# Mutating a nanobody against a Marinobacter ArsR regulator

The target is an ArsR family transcriptional regulator from an unclassified Marinobacter.

Target sequence: MKKEAPAATAKRLRKYITPRHRRLIVALLIGPLPRETADRVAGASNSPHYIRDLRDKFHLNIYTERVERIDRDGHSTRPGIYHLQADSRELAELLISSALPDWPTPDDDTRG

Starting nanobody (both chains numbered sequentially): QVQLQESGGGLVQAGGSLRLSCAASGNISSINPYGWYRQAPGKERELVAGILSSGNTVYADSVKGRFTISRDNAKNTVYLQMNSLKPEDTAVYYCAVRDFRSSGSPGDPFYWGQGTQVTVSS

This is the structural model for those sequences.
């Protein structure tokens, strides 16, 4: 298979990672990520937009586990639980391997 | 197989602090990120904080600036320092780790501790 290596992909794409994308990638690397939790991690009310970016722009394989529910309009409206697939672990880690952290971090015990 | 043991929960007044510990044992030599989750009565379990082996962290918006996750690799232990506690932080807190050695299928091994109760009184 002639796929671009994860390191080359990350080198090309890392500059487009925003703080919200970065927080979501870290959370996806930690474990399964329910949509409601993704909103809190991203700090935005529309985390599915950022998940779509991670899939489409950053080439991360993310599976959505959900129980489909039909709402009153006939549409599935139940966002599920996001799972970063193992074949995307290396790329995900490389995408966030930046020298510059860009979100609130626990860099001391006075940030309470 | 991985075992996780939480400790450090208890009853504390609002504004107080607690430090949770999660000691990991078993087959932990593969890189396993750590997360702290919580579940209040009648609510779903939610990620509170997570830490990667690289040191990268993530926090739920509701706890940022108040909670700090850290790890001690020599002790295979992850900590959650909880400051400025509020009654809404009352929950059972669970430590969790993911084993990325699996094929990436939904339901890949995700190991939970037994949980430790944190109760914040007003």
């Amino acid at each position: 298979m002639k796929k671009e290596a994860p390191a080359a992909t990350a080198k090309r794409l890392r500059k487009y990672i925003t703080p919200r994308h970065r927080r979501l990638i870290v959370a996806l690397l930690i474990g399964p990520l329910p949509r409601e939790t993704a909103d809190r991690v991203a700090g935005a009310s529309n985390s599915p937009h950022y998940i779509r970016d991670l899939r489409d722009k950053f080439h991360l394989n993310i599976y959505t586990e959900r129980v489909e529910r039909i709402d009153r309009d006939g549409h599935s409206t139940r966002p599920g639980i996001y799972h970063l697939q193992a074949d995307s672990r290396e790329l995900a880690e490389l995408l966030i391997s930046s020298a510059l952290p860009d979100w609130p971090t626990p860099d001391d015990d006075t940030r309470g | 197989q991985v075992q996780l043991q939480e400790s450090g929960g208890g009853l504390v007044q609002a504004g107080g602090s607690l430090r949770l510990s999660c000691a990991a044992s078993g087959n932990i030599s593969s890189i396993n990120p750590y997360g702290w989750y919580r579940q209040a009565p009648g609510k779903e379990r939610e990620l509170v904080a997570g830490i990667l082996s690289s040191g990268n962290t993530v926090y739920a918006d509701s706890v940022k600036g108040r909670f700090t996750i850290s790890r001690d690799n020599a002790k295979n232990t992850v900590y959650l320092q909880m400051n400025s506690l509020k009654p809404e932080d009352t929950a059972v807190y669970y430590c969790a780790v993911r084993d990325f050695r699996s094929s990436g299928s939904p339901g890949d091994p995700f190991y939970w501790g037994q949980g430790t109760q944190v109760t914040v009184s007003s």

All structures and binding outcomes here are computed predictions, not measurements.

## Step 1

The nanobody receives I31→D, V58→P, F100→R and S105→M. V58 in CDR2 rests on target R23, V26, A27 and V41, and F100 in CDR3 on target L29, A86 and R89. I31 and S105 graze target R89 and Q85, respectively.

The set is predicted to be advantageous and becomes the reference. In a shifted pose, P58 keeps only target V26, M105 reaches target Y63, and R100's backbone hydrogen-bonds to target R89. Binder S54 gains hydrogen bonds to target E93, which may offset lost contacts.

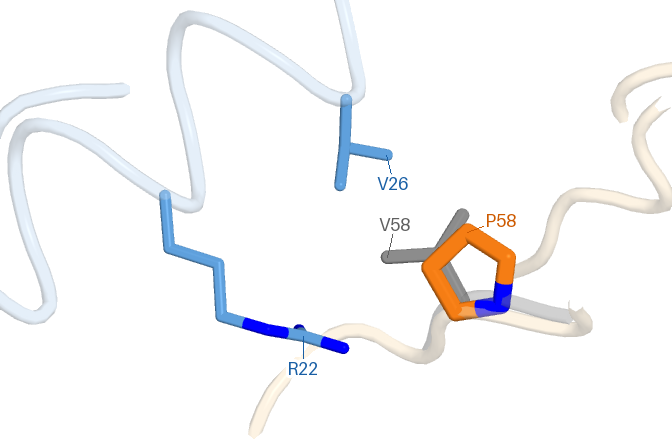
V58→P near target R22 and V26, old binder overlaid on the new pose, with the old side chain gray, the new orange and target residues blue. The close-ups each come from a single predicted structure, whose polar contacts are dashed; some don't hold up in repeat predictions, and the text doesn't count them.

## Step 2

The mutations are P33→N, Y59→W, S103→D and G104→L. P33 brushes target L29 and I30, and Y59 has no steady contact. S103 shares a backbone hydrogen bond with target A86, while G104 skims that region.

The predicted effect is damaging. N33 bonds to target L29's backbone, but the pose moves, D103 and L104 make no steady contact, and binder S54 loses target E93. Larger side chains may dislodge this stretch of CDR3.

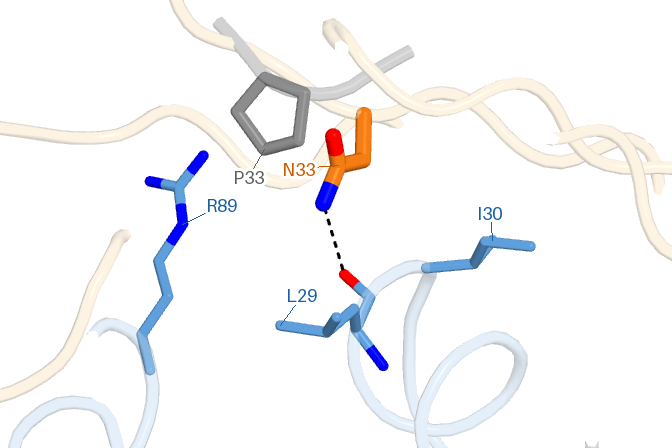
P33→N with target L29, I30 and R89.

## Step 3

Y34→L changes a CDR1 residue lightly touching target I30, and F110→Y a CDR3 ring lying on target G31 and P32.

The pair is predicted to be severely damaging, leaving no reliable pose. The added hydroxyl may suit that loop poorly, or Y34 may support the nanobody's fold.

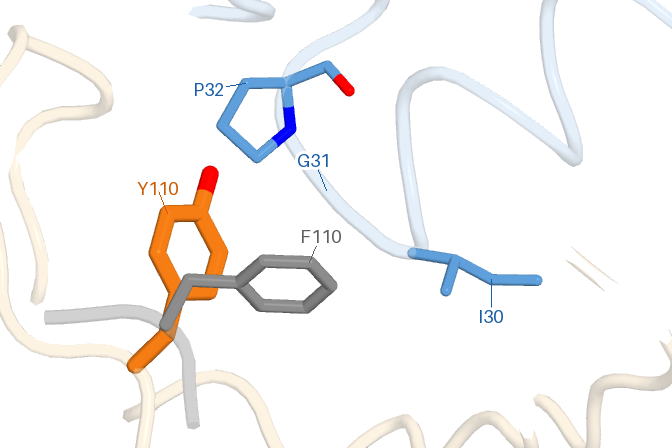
F110→Y beside target I30, G31 and P32.

## Step 4

This step combines P58→W, R98→I, M105→V and P106→R. P58 contacts target V26. R98 hydrogen-bonds to target L29's backbone and lies against target I30 and R89. M105 and P106 share target Y63, with P106 also on target E65 and H83.

Heavy damage is predicted, and the complex cannot be placed confidently. Isoleucine cannot supply a side-chain hydrogen bond at 98, one possible cause among several.

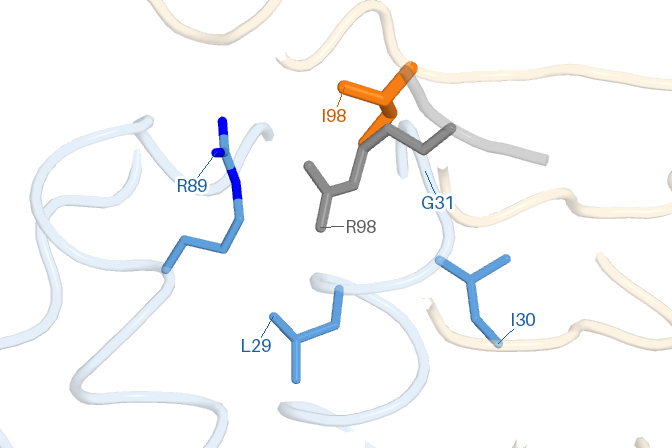
R98→I with target L29, I30, G31 and R89.

## Step 5

CDR3 takes S102→P, G104→R, M105→Y and F110→I. S102 hydrogen-bonds to target R89, G104 skims the surface around target A86, M105 meets target Y63, and F110 covers target G31 and P32.

These mutations are predicted to be very damaging. No dependable pose emerges, perhaps because proline removes hydrogen-bond donors, the bulkier residues crowd the loop, or F110's ring is missed.

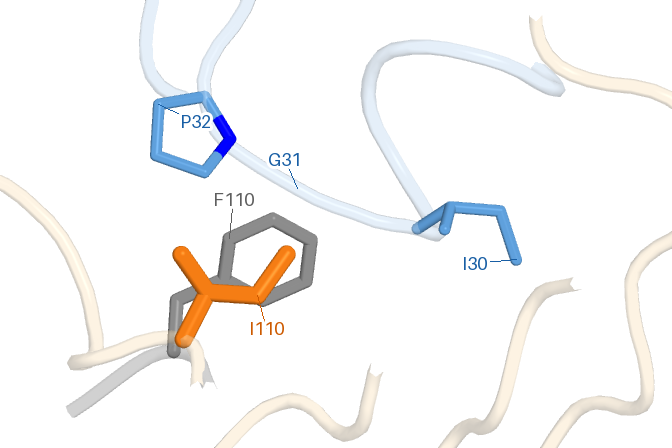
F110→I near target I30, G31 and P32.

## Step 6

Next come S53→R, P58→E, P106→N and F110→L. S53 grazes target E93 and P58 sits on target V26. P106 contacts target Y63, E65 and H83, and F110 target G31 and P32.

The prediction is again strongly damaging, with the pose unresolved. A charge beside nonpolar target V26 could be costly, as could losing the ring at 110.

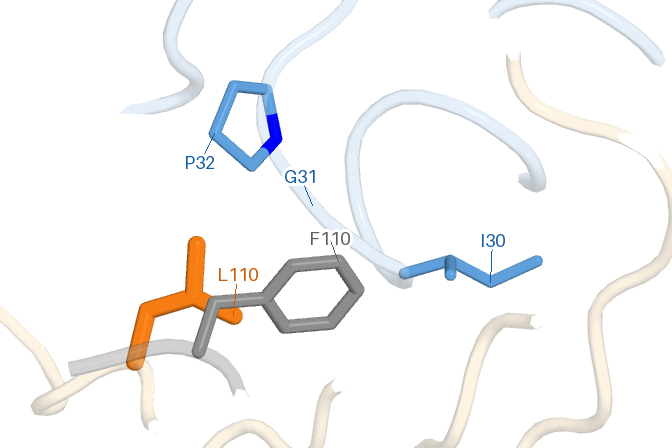
F110→L facing target I30, G31 and P32.

## Step 7

P58→V restores the starting residue where proline touches target V26. P106→R replaces a proline resting on target Y63, E65 and H83.

Together they are predicted to be advantageous, giving a new reference. The pose shifts: V58 spans target R23, V26 and A27, and R106 keeps target Y63. Binder N56 and D61 regain hydrogen bonds to target R22 and R40, respectively, while binder S54 releases target E93. Valine may fit this helix better, though the two mutations are not separated.

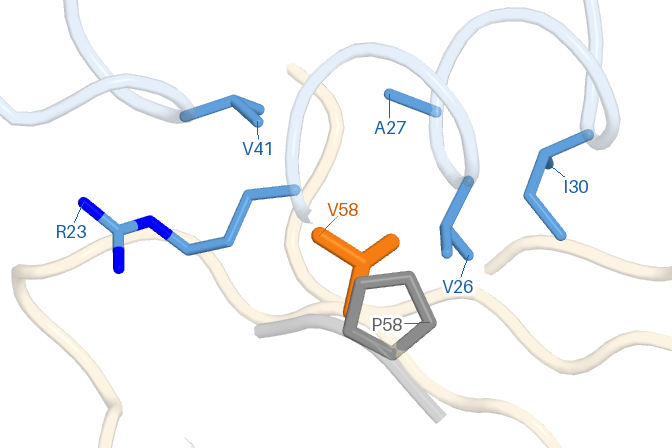
P58→V with target R23, V26, A27, I30 and V41, old binder overlaid on the new pose.

## Step 8

The mutations are D31→I, R100→L, M105→S and R106→S. D31 has no steady partner. R100 lies against like-charged target R89 and forms a salt bridge with target E93. M105 brushes target Q85, and R106 leans on target Y63.

The set is predicted to be tolerated, with essentially no change, and the reference stays. Of the four, only L100 holds a contact, with target R89. Relief of charge repulsion may balance the lost salt bridge.

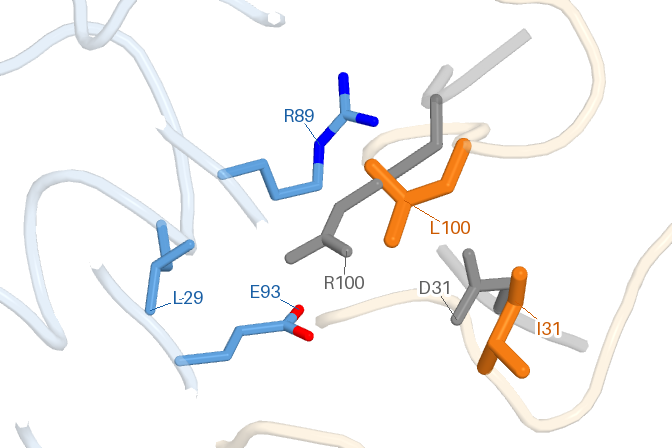
R100→L and D31→I with target L29, R89 and E93.

## Step 9

CDR1 receives N32→S and P33→A, and CDR3 D99→L and G107→S. Only P33 has a steady contact beforehand, with target I30.

This combination is predicted to be advantageous and is carried forward as the reference. S107 hydrogen-bonds to target L84's backbone, binder R106 gains a bond to target Q85, and binder R98 settles onto target I30. A33 touches the target only lightly, and S32 and L99 have no steady contact. Better anchoring of CDR3 is a plausible explanation.

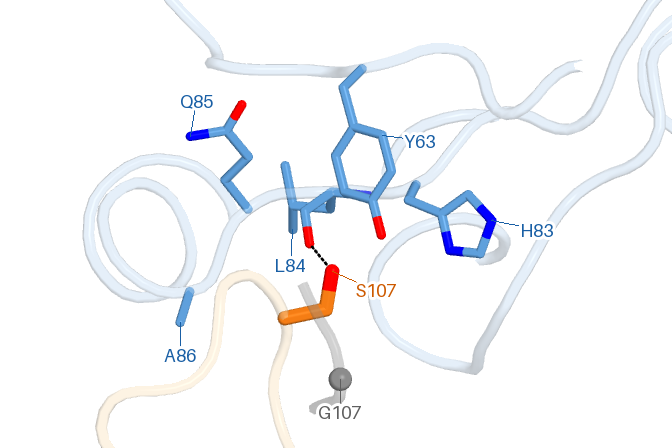
G107→S with target Y63, H83, L84, Q85 and A86, old binder overlaid on the new pose.

## Step 10

This step makes Y34→I, R106→M, S107→T and D108→Y. Y34 grazes target I30. R106 lies on target Y63 and hydrogen-bonds to target Q85 and A86, S107 bonds to target L84, and D108 pairs with the charge of target R89.

The result is predicted to be highly damaging. I34 still grazes target I30, but M106 only brushes target A86 and T107 loses its bond. Y108 lies on target A86 and R89 without a salt bridge. Nonpolar contact apparently cannot replace this polar network.

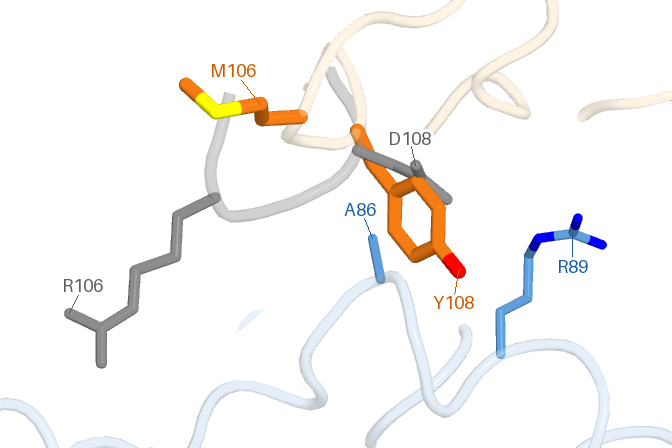
R106→M and D108→Y with target A86 and R89, old binder overlaid on the new pose.

## Step 11

Here the mutations are Y59→N, R100→K, S102→W and R106→H. Y59 skims target R40 and V41, and S102 target R89. R100 contacts target R89 and E93, and R106 target Y63, Q85 and A86.

Prediction finds them damaging. K100 retains target R89 but no salt bridge, H106 keeps only target Y63, and N59 and W102 find no steady partner. The shorter replacements for arginine may fall short of their polar partners.

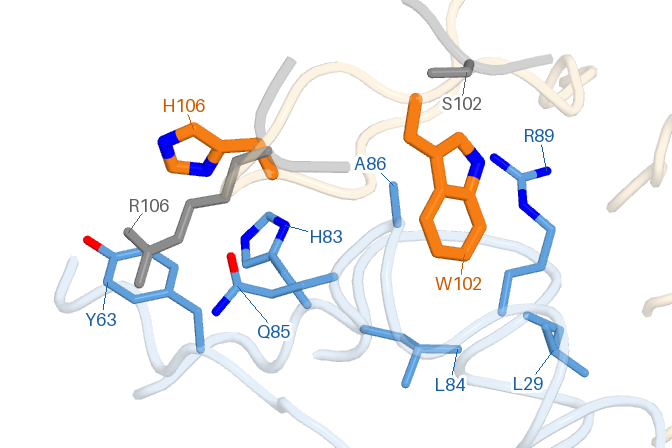
R106→H and S102→W with target L29, Y63, H83, L84, Q85, A86 and R89.

## Step 12

G35→Y and R101→D alter residues in faint contact with target I30 and R89, respectively.

A large damaging effect is predicted, with no trustworthy pose. Such light contacts explain little, although tyrosine may not fit in the space glycine occupies.

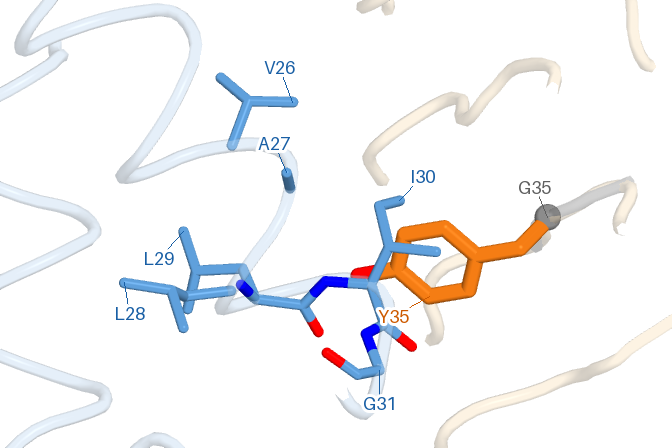
G35→Y with target V26 through G31, the variant overlaid on the earlier pose.

## Step 13

The nanobody takes T57→I, R98→K, S102→A and D108→Y. T57 brushes target V26, and S102 target R89. R98 bonds to target L28's backbone and covers target I30 and G31, while D108 forms its salt bridge with target R89.

The variant is predicted to be severely damaging. K98 keeps the bond and target I30 but loses target G31. Y108 again gives up the salt bridge, and binder R106 loses target Y63 and its bond to target Q85. As in step 10, tyrosine at 108 may unsettle CDR3.

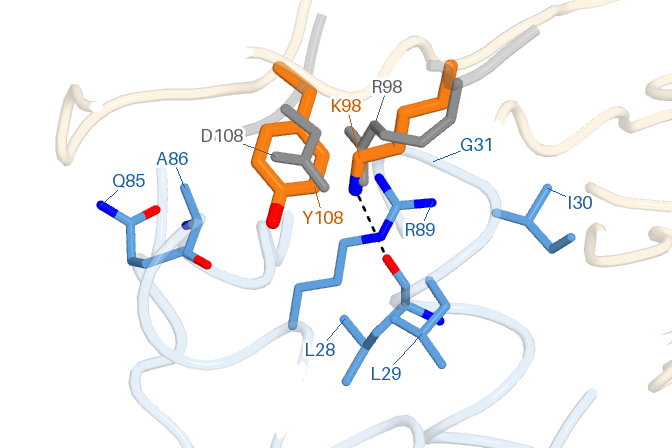
R98→K and D108→Y with target L28 through G31, Q85, A86 and R89.

## Step 14

This step applies A33→P, R100→L, M105→S and S107→G. A33 grazes target L29 and I30, and M105 target A86. R100 pairs with target E93, and S107 bonds to target L84.

The change is predicted to be damaging. P33 sits more firmly on target L29 and I30, but L100 lacks the salt bridge, G107 loses its bond, and binder R106 releases target Q85 and A86. Since R100→L and M105→S were part of the tolerated step 8, losing S107 is the likelier cause.

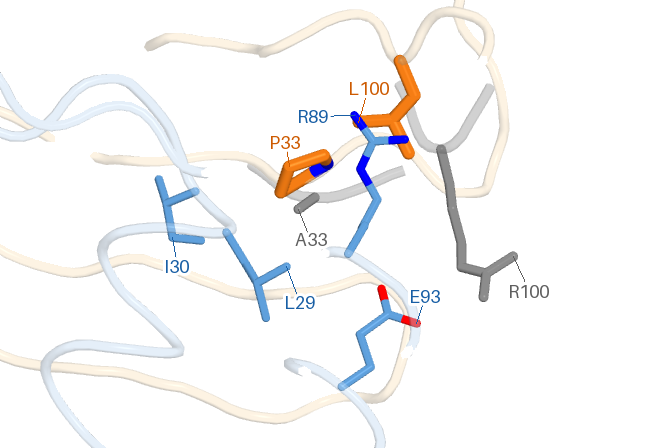
R100→L and A33→P with target L29, I30, R89 and E93.

## Step 15

CDR2 receives G50→T, I51→S and Y59→D, alongside R100→Q. G50 and I51 lightly touch target I30, Y59 skims target R40 and V41, and R100 contacts target R89 and E93.

Major damage is predicted, and no pose is convincing. Position 100 has accepted an uncharged residue before, so disturbed packing in CDR2 may matter more.

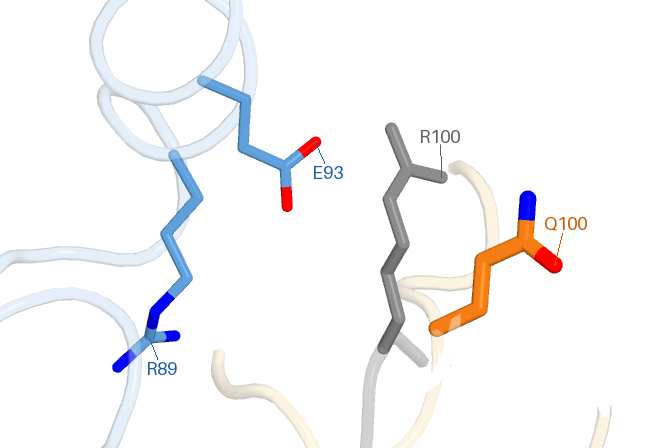
R100→Q beside target R89 and E93.

## Step 16

The mutations are N56→F, R98→W, S102→Q and R106→N. N56 hydrogen-bonds to target R22, R98 to target L28, and R106 to target Q85 and A86. S102 grazes target R89.

They are predicted to be strongly damaging, leaving the pose uncertain. Disturbing several polar anchors at once probably contributes.

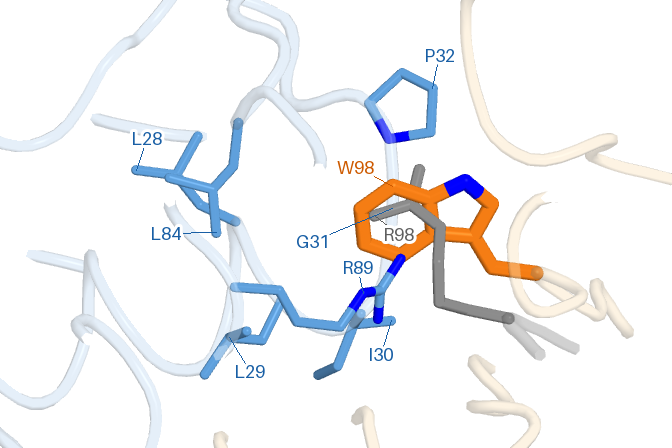
R98→W with target L28 through P32, L84 and R89.

## What this target favors

The best design comes from step 9 and is predicted to bind far better than the start, with a confidently modelled interface.

Final sequence: QVQLQESGGGLVQAGGSLRLSCAASGNISSDSAYGWYRQAPGKERELVAGILSSGNTVYADSVKGRFTISRDNAKNTVYLQMNSLKPEDTAVYYCAVRLRRSSGMRSDPFYWGQGTQVTVSS

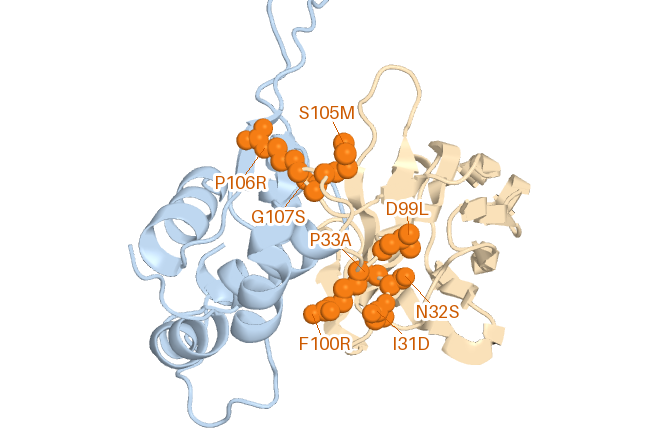
The final complex, target pale blue and binder pale orange, with side chains that differ from the start as orange spheres.

The predictions favor nonpolar cover for the target's R23–P32 stretch, supplied by binder Y37, L47, L52, V58 and F110. Binder R98 adds a hydrogen bond to the backbone there, and binder N56 one to target R22.

Around this patch they favor polar partners. Binder R106 and S107 hydrogen-bond to target L84–A86, and binder D108 pairs with target R89. Binder R100 pairs with target E93, though it appears more replaceable. In the framework, acidic E44 meets target R69 and R78, while E46 and D61 engage target R40.

The predictions argue against replacing binder Y34, R98 or F110, putting tyrosine at 108, or enlarging G35, G50 or G104. Every such variant also carries other mutations, so these cautions remain inferences.